Editing a nanobody against ribosome-binding factor A

The target is bacterial ribosome-binding factor A, a protein that helps the small ribosomal subunit mature. The site is mostly helical, a hydrophobic patch with acidic and polar residues beside it.

Target sequence: MNTRVSKIKKSQKESLLRKEISELLQEASLDNPQLQGLSASRVELSADKGIAHIFFFLPEGEGFFEKKLEFLKLFKPSLRKALANRIPGRYVPQLIFRYDNQLEKQIKIESLLDEVKKDFKDDES

Starting nanobody: QVQLVESGGGLVQPGGSLRLSCAASGFTSGNVALGWFRQDPGKEREFVAALIVQPNYAAYADSVKGRFTISRDNAKNTLYLQMNNPKPEDTAVYYCARSDDLLRISRVESYDYWGQGTQVTVSS

Predicted complex (target, then binder):
């Protein structure tokens, strides 16, 4: 099997799942305000593609996400049913919801660098 | 076979209270949405409140927030709508409904099972 082609196909499916789940959650948030602000930052598929880890970032932090997680889990069957009509193939992965600690760390580092730059006069033209 | 039967409707004075009941039978296992809708003559059904059964999570139309409370008695398979401080504009036929779609719980078209309705009249 061509490993490069397999990685490209997996990455394409991950991007599609991220997009479709974010759109479904945005639609659902119109009726379910506790879903507001929940958008998938990235998706990681397991090697057999049977499990999709859906990562979320919230400015309020991981503790706030954990408060929403119990509610979000209720939507797994409805999300999987809707995904069956939106993704190609006959198999919809199981969904596991995660907080995106990686993205949070990256944002914190960028914010600290911006604060340091702000403390020194920045002469841009 | 899912069956929904509303009761508890009637005449109520503004500022009073009334509790609607919906007896559910044929309830299947799994997580569902149970909702209350209302309808004026000649108009479309309007969302009032919905409850996601497990865990009990409630959503409300803006027009009833803070005044109406949806709840469920698991032992009796009964859905309730507690109507506090009703207003004349709350006068309508109230319907109980059930849906398997948790994504769109305020939408009439998401609900597959409906009761016969109960009249609520708020005197002016």
């Amino acid at each position: 099997m061509n490993t490069r082609v397999s990685k490209i196909k997996k990455s394409q499916k991950e991007s599609l799942l991220r997009k479709e789940i974010s759109e479904l959650l945005q639609e659902a948030s119109l009726d379910n305000p506790q879903l507001q602000g929940l958008s998938a930052s990235r998706v990681e598929l397991s090697a057999d593609k049977g499990i999709a880890h859906i990562f979320f970032f919230l400015p309020e932090g991981e503790g706030f996400f954990e408060k929403k997680l119990e509610f979000l889990k209720l939507f797994k069957p409805s999300l999987r049913k809707a995904l069956a009509n939106r993704i190609p193939g006959r198999y919809v992965p199981q969904l596991i919801f995660r907080y995106d600690n990686q993205l949070e760390k990256q944002i914190k580092i960028e914010s600290l660098l911006d604060e340091v730059k702000k403390d020194f006069k920045d002469d841009e033209s | 076979q899912v069956q929904l039967v509303e009761s508890g409707g009637g005449l109520v004075q503004p500022g009073g209270s009334l509790r609607l009941s919906c007896a559910a039978s044929g309830f299947t296992s799994g997580n569902v949405a149970l909702g209350w809708f209302r309808q004026d003559p000649g108009k479309e059904r309007e969302f009032v409140a919905a409850l996601i059964v497990q865990p009990n999570y409630a959503a409300y139309a803006d027009s009833v927030k803070g005044r109406f409370t949806i709840s469920r008695d698991n032992a009796k398979n009964t859905l309730y709508l507690q109507m506090n401080n009703p207003k004349p504009e709350d006068t309508a036929v109230y319907y109980c409904a059930r849906s398997d779609d948790l994504l769109r719980i305020s939408r009439v078209e998401s609900y597959d099972y409906w009761g016969q309705g109960t009249q609520v009249t708020v005197s002016s």

Numbering is sequential along each chain, with no antibody scheme applied. At the start, the binder's CDR3 does most of the touching. Its Leu102 and Leu103 cover target Ala28, Leu74, Phe75, Ser78 and Leu79, while its Arg104 forms a salt bridge with target Glu27 and its Ile105 and Ser106 meet target Asp31. From CDR2, Pro55 rests on target Leu74.

All structures and binding outcomes here are computed predictions, not measurements. Each candidate is built on the best design so far, the incumbent, and every edit is to the binder.

1. With Leu103Ser, predicted affinity declines from the starting design. The CDR3 leucine lies against target Ala28, Phe75, Ser78 and Leu79, whereas the serine variant cannot be placed on the target with confidence. A small polar side chain probably leaves this largely hydrophobic surface poorly covered. Leu103 stays.

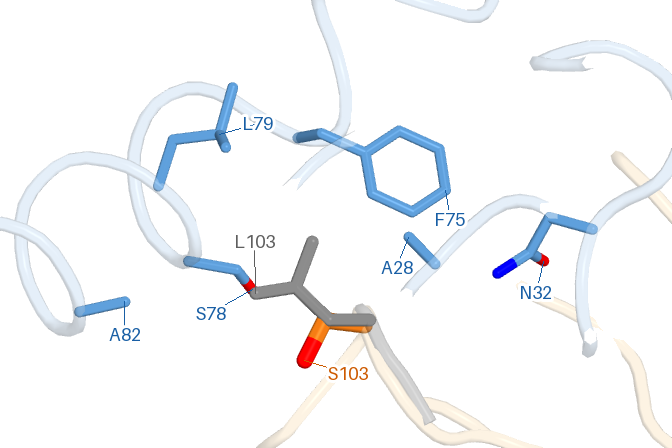
Leu103Ser, laid onto the earlier design's pose, near target Ala28, Phe75, Ser78 and Leu79, with the old side chain gray, the new one orange and target residues blue. Dashes in these pictures mark polar contacts in a single prediction; the text follows the consensus of the predictions, so the two can differ.

2. Once Leu102Lys is introduced, the modelled interaction weakens. This CDR3 leucine covers target Leu74 and Phe75, and its backbone hydrogen bonds to target Asn32 and Ser78. The lysine variant has no reliable pose, plausibly because a charged tip is costly to bury against leucine and phenylalanine. The edit is dropped.

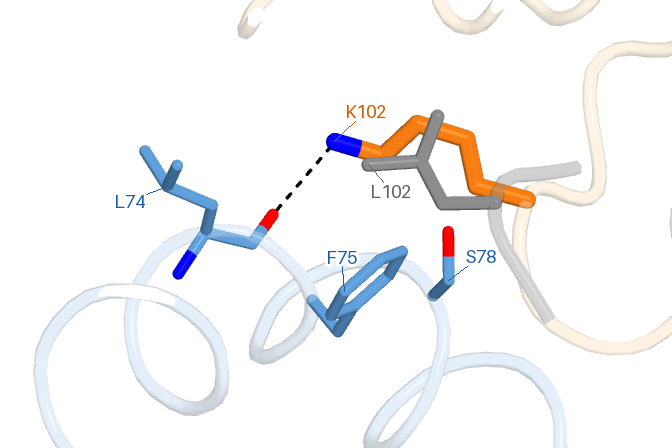
Leu102Lys with target Leu74, Phe75 and Ser78.

3. Next to the incumbent, the Ala58Pro variant is predicted to bind better. Neither residue at this CDR2 position keeps a steady hold on the target, and binder Leu103 actually loses its contact with target Phe75, so the contacts do not explain the gain. Proline restricts the backbone and might steady the loop, but that is a guess. This becomes the incumbent.

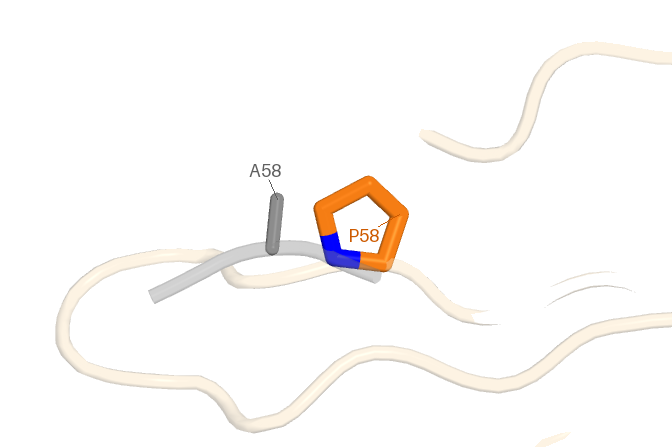
Ala58Pro, with no target residue close enough to draw.

4. For Ser106His, the model expects binding to fall sharply. In the incumbent, this CDR3 serine hydrogen bonds to target Asp31 through both backbone and side chain. With histidine, no dependable pose emerges. A small hydroxyl suits a close approach to a carboxylate, and the bulkier ring may be unable to match that geometry. Ser106 is kept.

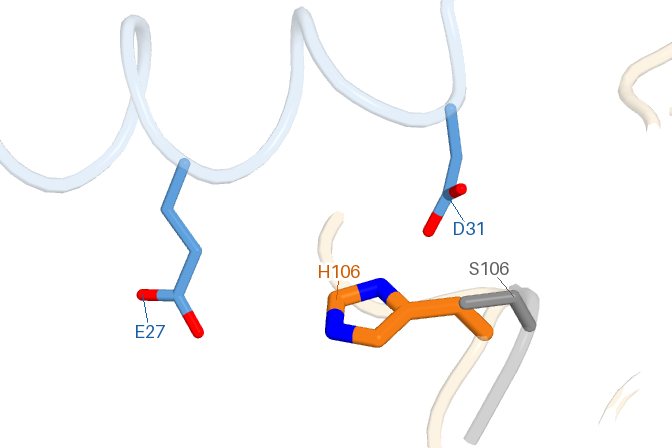
Ser106His with target Glu27 and Asp31.

5. With Asp101Thr, predicted affinity improves on the incumbent. Both side chains only graze target Ser78 from CDR3. Elsewhere, binder Asn31 gains contact with target Pro77, and binder Leu103 loses contact with target Ala28. Removing a charge at the interface rim may help, though no new contact at position 101 accounts for the result. Thr101 is carried forward.

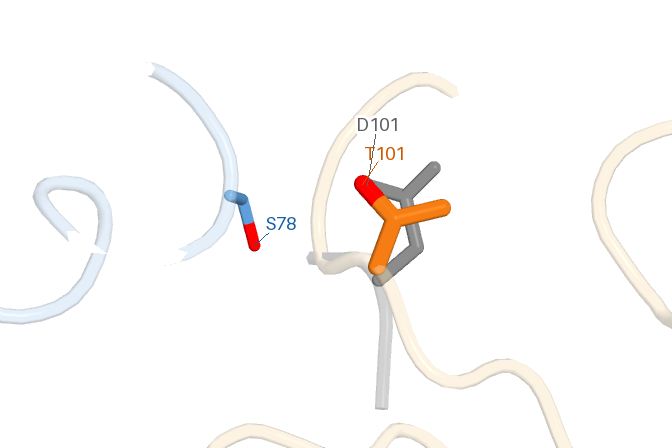
Asp101Thr with target Ser78.

6. Once Tyr57Ala is introduced, the predicted interaction stays about the same. The CDR2 tyrosine lies against target Gln34 and Phe71, while alanine reaches only Phe71. Binder Pro55 picks up Phe71 too, and binder Asn31 loses target Pro77. The aromatic ring looks dispensable here, perhaps because a neighbour shares the packing. With nothing gained, Tyr57 remains.

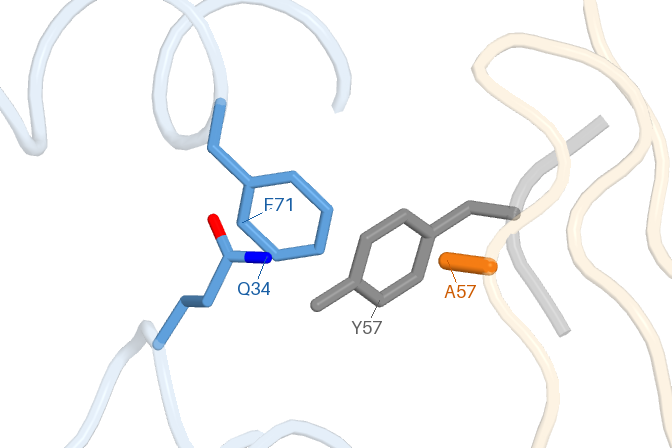
Tyr57Ala with target Gln34 and Phe71.

7. Next to the incumbent, the variant combining Ser29Phe, Pro55Val and Asn56Gly is predicted to bind better. In CDR2, Pro55 touches target Leu74, and valine extends that contact to target Phe71, a sensible match for a branched hydrophobic side chain. Position 29 in CDR1 and position 56 in CDR2 make no steady contact before or after, and binder Asn31 loses target Pro77. Valine offers the most visible explanation, but the credit cannot be divided among the edits. All three enter the incumbent.

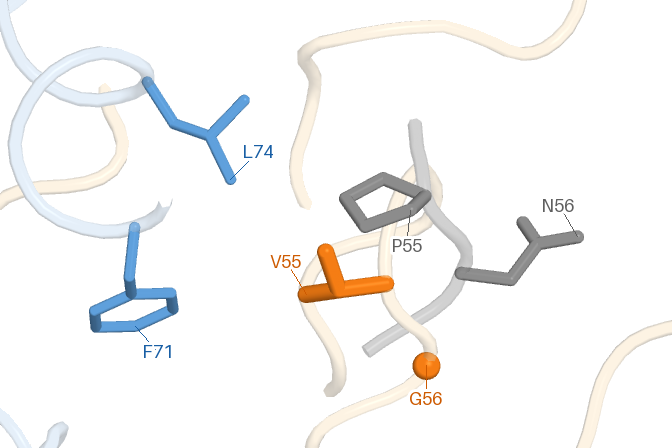
Pro55Val and Asn56Gly with target Phe71 and Leu74.

8. For Asn31Tyr, Leu102Gln and Ile105Gln together, the model expects binding to fall steeply. In CDR1, Asn31 sits against target Leu74 and hydrogen bonds to its backbone, and tyrosine trades this for contact with target Pro77. Gln102 keeps the backbone bond to target Ser78 but no longer covers target Leu74 and Phe75. Gln105 keeps the backbone bond to target Asp31, loses isoleucine's packing there and adds a hydrogen bond to target Asn32.

Other gains appear too: binder Tyr57 hydrogen bonds to target Gln34, Leu103 regains target Ala28, and Arg104 meets target Asp31. They apparently cannot repay what is lost. Uncovering the hydrophobic patch would fit the Leu102Lys result, although no single edit can be blamed. The incumbent stands.

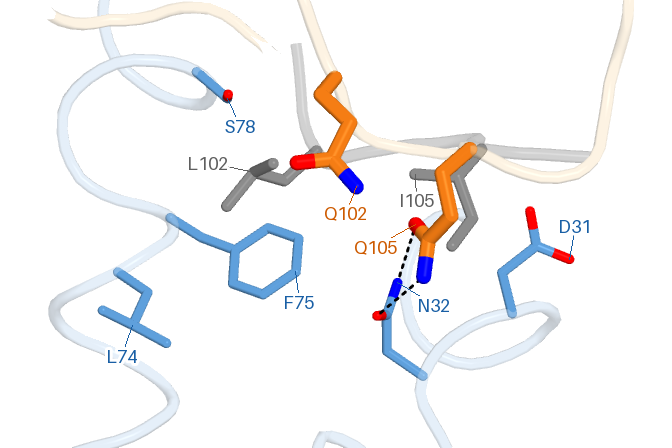
Leu102Gln and Ile105Gln with target Asp31, Asn32, Leu74, Phe75 and Ser78.

9. With Val55Ile, Asp100Gln and Leu102Ile, predicted affinity declines from the incumbent. Ile55 still touches target Phe71 and Leu74, and Ile102 retains the leucine's contacts with target Leu74, Phe75 and Ser78. In CDR3, Asp100 only brushes target Ser78, whereas glutamine hydrogen bonds to target Lys81. Binder Asn31 gains target Pro77 and Arg104 gains target Asp31, but binder Ile52 comes away from target Phe71 and Phe75. The altered shapes may disturb packing around those rings, though which edit is responsible is unknown. None is kept.

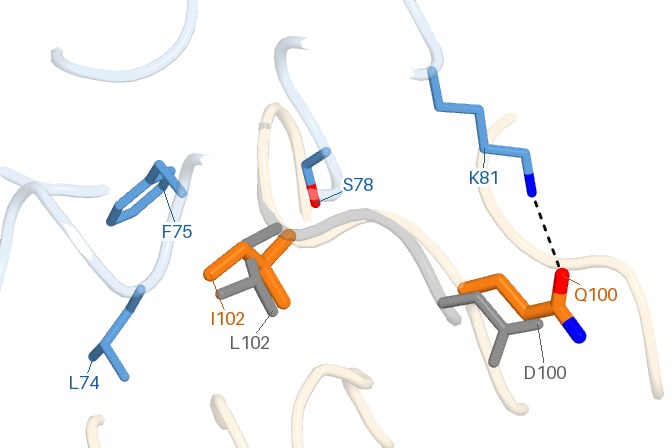
Leu102Ile and Asp100Gln with target Leu74, Phe75, Ser78 and Lys81.

10. Once Gln54Ala is introduced, the modelled interaction is essentially unchanged. Both residues rest against target Leu74 from CDR2, suggesting that the atoms near the backbone supply the useful contact and the amide adds little. The incumbent keeps Gln54.

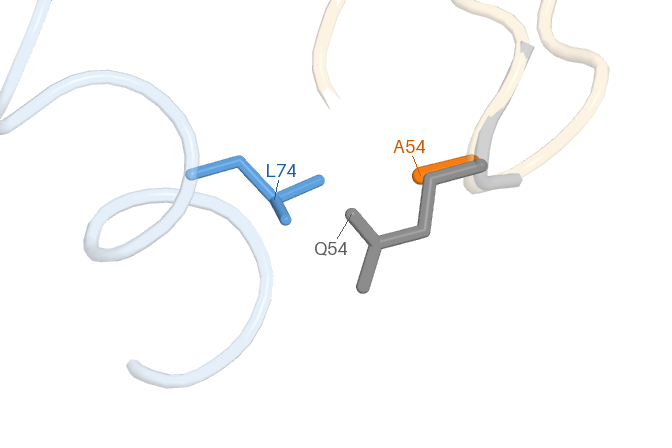
Gln54Ala with target Leu74.

11. Next to the incumbent, the Val32Ile variant is predicted to bind about equally well. Neither side chain at this CDR1 position steadily engages the target, so the extra carbon has no evident partner there. Binder Arg104 gains contact with target Asp31, to no apparent benefit. Val32 stays.

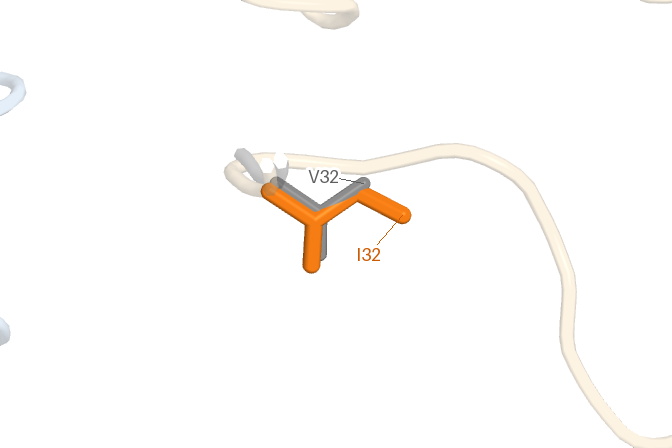
Val32Ile, with no target residue near enough to show.

12. For Val108Arg, the model expects binding to hold. This CDR3 position has no lasting target contact with either residue. Although the site includes acidic residues, the added positive charge finds no steady partner among them. The edit is not adopted.

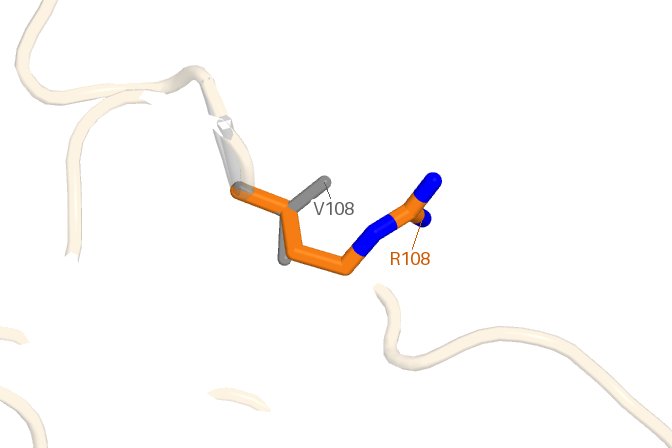
Val108Arg, with no target residue within drawing range.

13. With Ser110Tyr, predicted affinity shows no real departure from the incumbent. Neither serine nor tyrosine holds onto the target from this part of CDR3, which probably explains why the added bulk is tolerated. Binder Arg104 again picks up target Asp31. Ser110 is retained.

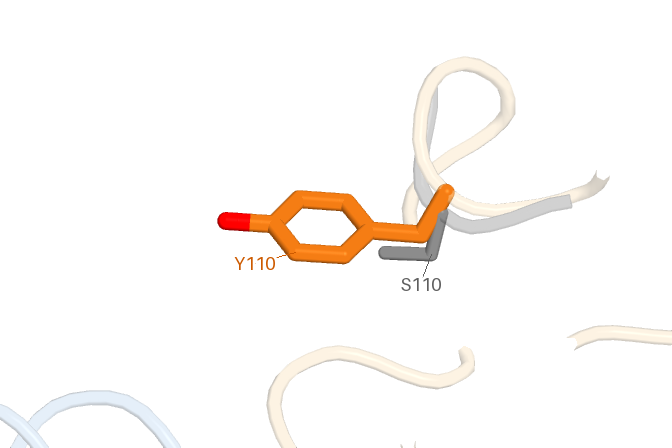
Ser110Tyr, with no target residue close enough to appear.

14. Once Tyr57Phe, Leu103Phe and Ser106Ala are introduced, the predicted interaction weakens greatly. In the incumbent, Tyr57 touches target Gln34 and Phe71, Leu103 touches target Ser78 and Leu79, and Ser106 hydrogen bonds to target Asp31. The variant's placement is too uncertain to read new contacts from. Since position 57 tolerates alanine, suspicion falls on the CDR3 edits: phenylalanine may be too bulky at 103, and alanine lacks the hydroxyl at 106. Their effects cannot be separated, and all three edits are discarded.

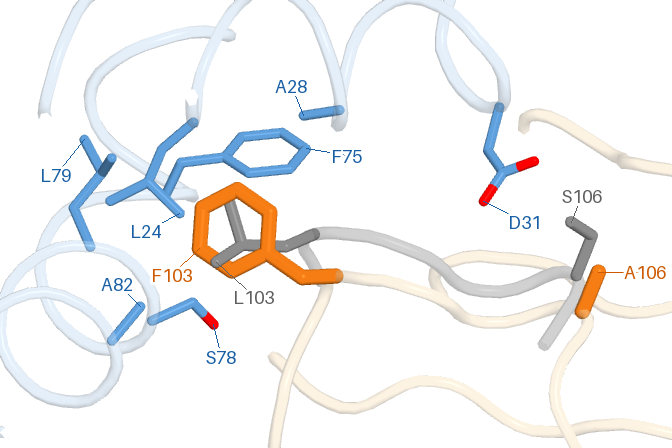
Leu103Phe and Ser106Ala with target Leu24, Ala28, Asp31, Phe75, Ser78, Leu79 and Ala82.

15. Next to the incumbent, the Leu34Met variant is predicted to bind about as well. This is a conservative swap in CDR1, with no steady target contact before or after. Binder Leu103 slips off target Leu79 without a clear cost. The incumbent is unchanged.

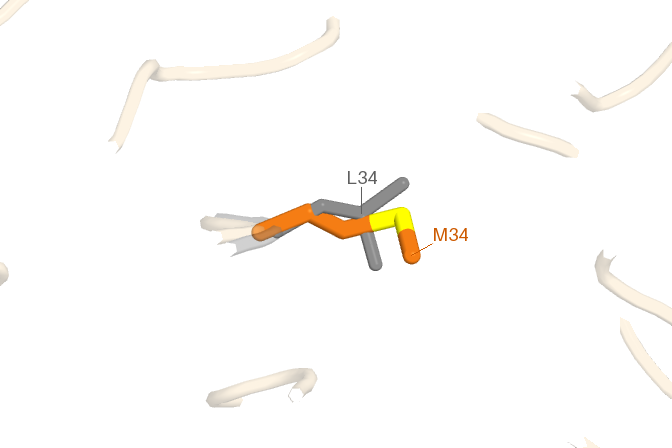
Leu34Met, with no target residue close enough to draw.

16. For Ile52Gln, the model expects binding to fall. The CDR2 isoleucine sits against target Phe71 and Phe75, while glutamine leaves both and only skims target Leu74. Binder Arg104 gains target Asp31, and Leu103 loses target Leu79. A polar amide is probably a poor substitute for hydrocarbon against these aromatic rings. Ile52 stays.

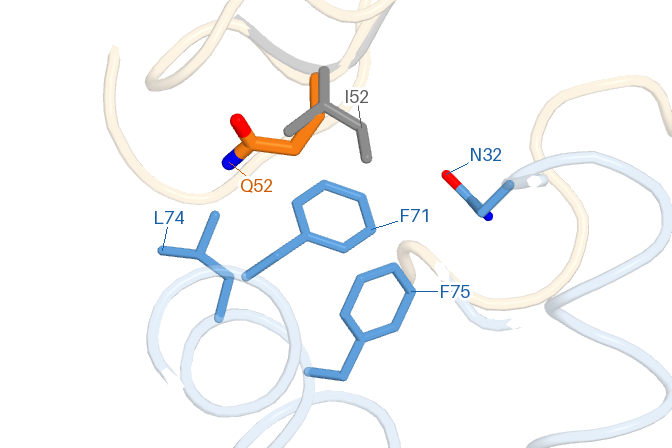
Ile52Gln with target Asn32, Phe71, Leu74 and Phe75.

The best design overall is candidate 7, which carries Ser29Phe, Pro55Val, Asn56Gly, Ala58Pro and Asp101Thr. It is predicted to bind far better than the start, and its interface is modelled with confidence.

Final nanobody: QVQLVESGGGLVQPGGSLRLSCAASGFTFGNVALGWFRQDPGKEREFVAALIVQVGYPAYADSVKGRFTISRDNAKNTLYLQMNNPKPEDTAVYYCARSDTLLRISRVESYDYWGQGTQVTVSS

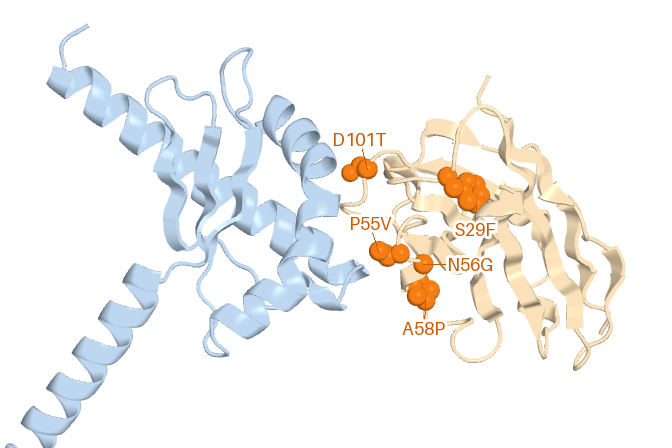
The whole final complex, with the target pale blue, the binder pale orange and the side chains that differ from the start as orange spheres.

The predictions favor a binder that covers the target's Phe71, Leu74 and Phe75 with aliphatic side chains, here Ile52, Val55 and Leu102. Leu103 continues that cover over target Ser78 and Leu79. The favored hydrogen bonds run from binder Asn31 to the backbone of target Leu74, from the Leu102 backbone to target Ser78, and from the Ile105 backbone and a small Ser106 to target Asp31. Binder Arg104 ends up lying against target Glu27 without its starting salt bridge.

Binder positions 54 and 57 touch the target but tolerate alanine, and the swaps at 32, 34, 108 and 110 make little predicted difference. Pro58 and Thr101 are favored despite having little or no direct contact.

The predictions argue against the polar or charged replacements tried at 52, 102 and 103, and against a bulky histidine at 106. Even hydrophobic swaps at 102 and 103 deserve caution, though they appear only alongside other edits. Candidates that add hydrogen bonds while giving up packing on the hydrophobic patch are predicted to bind worse, so keep that patch covered first.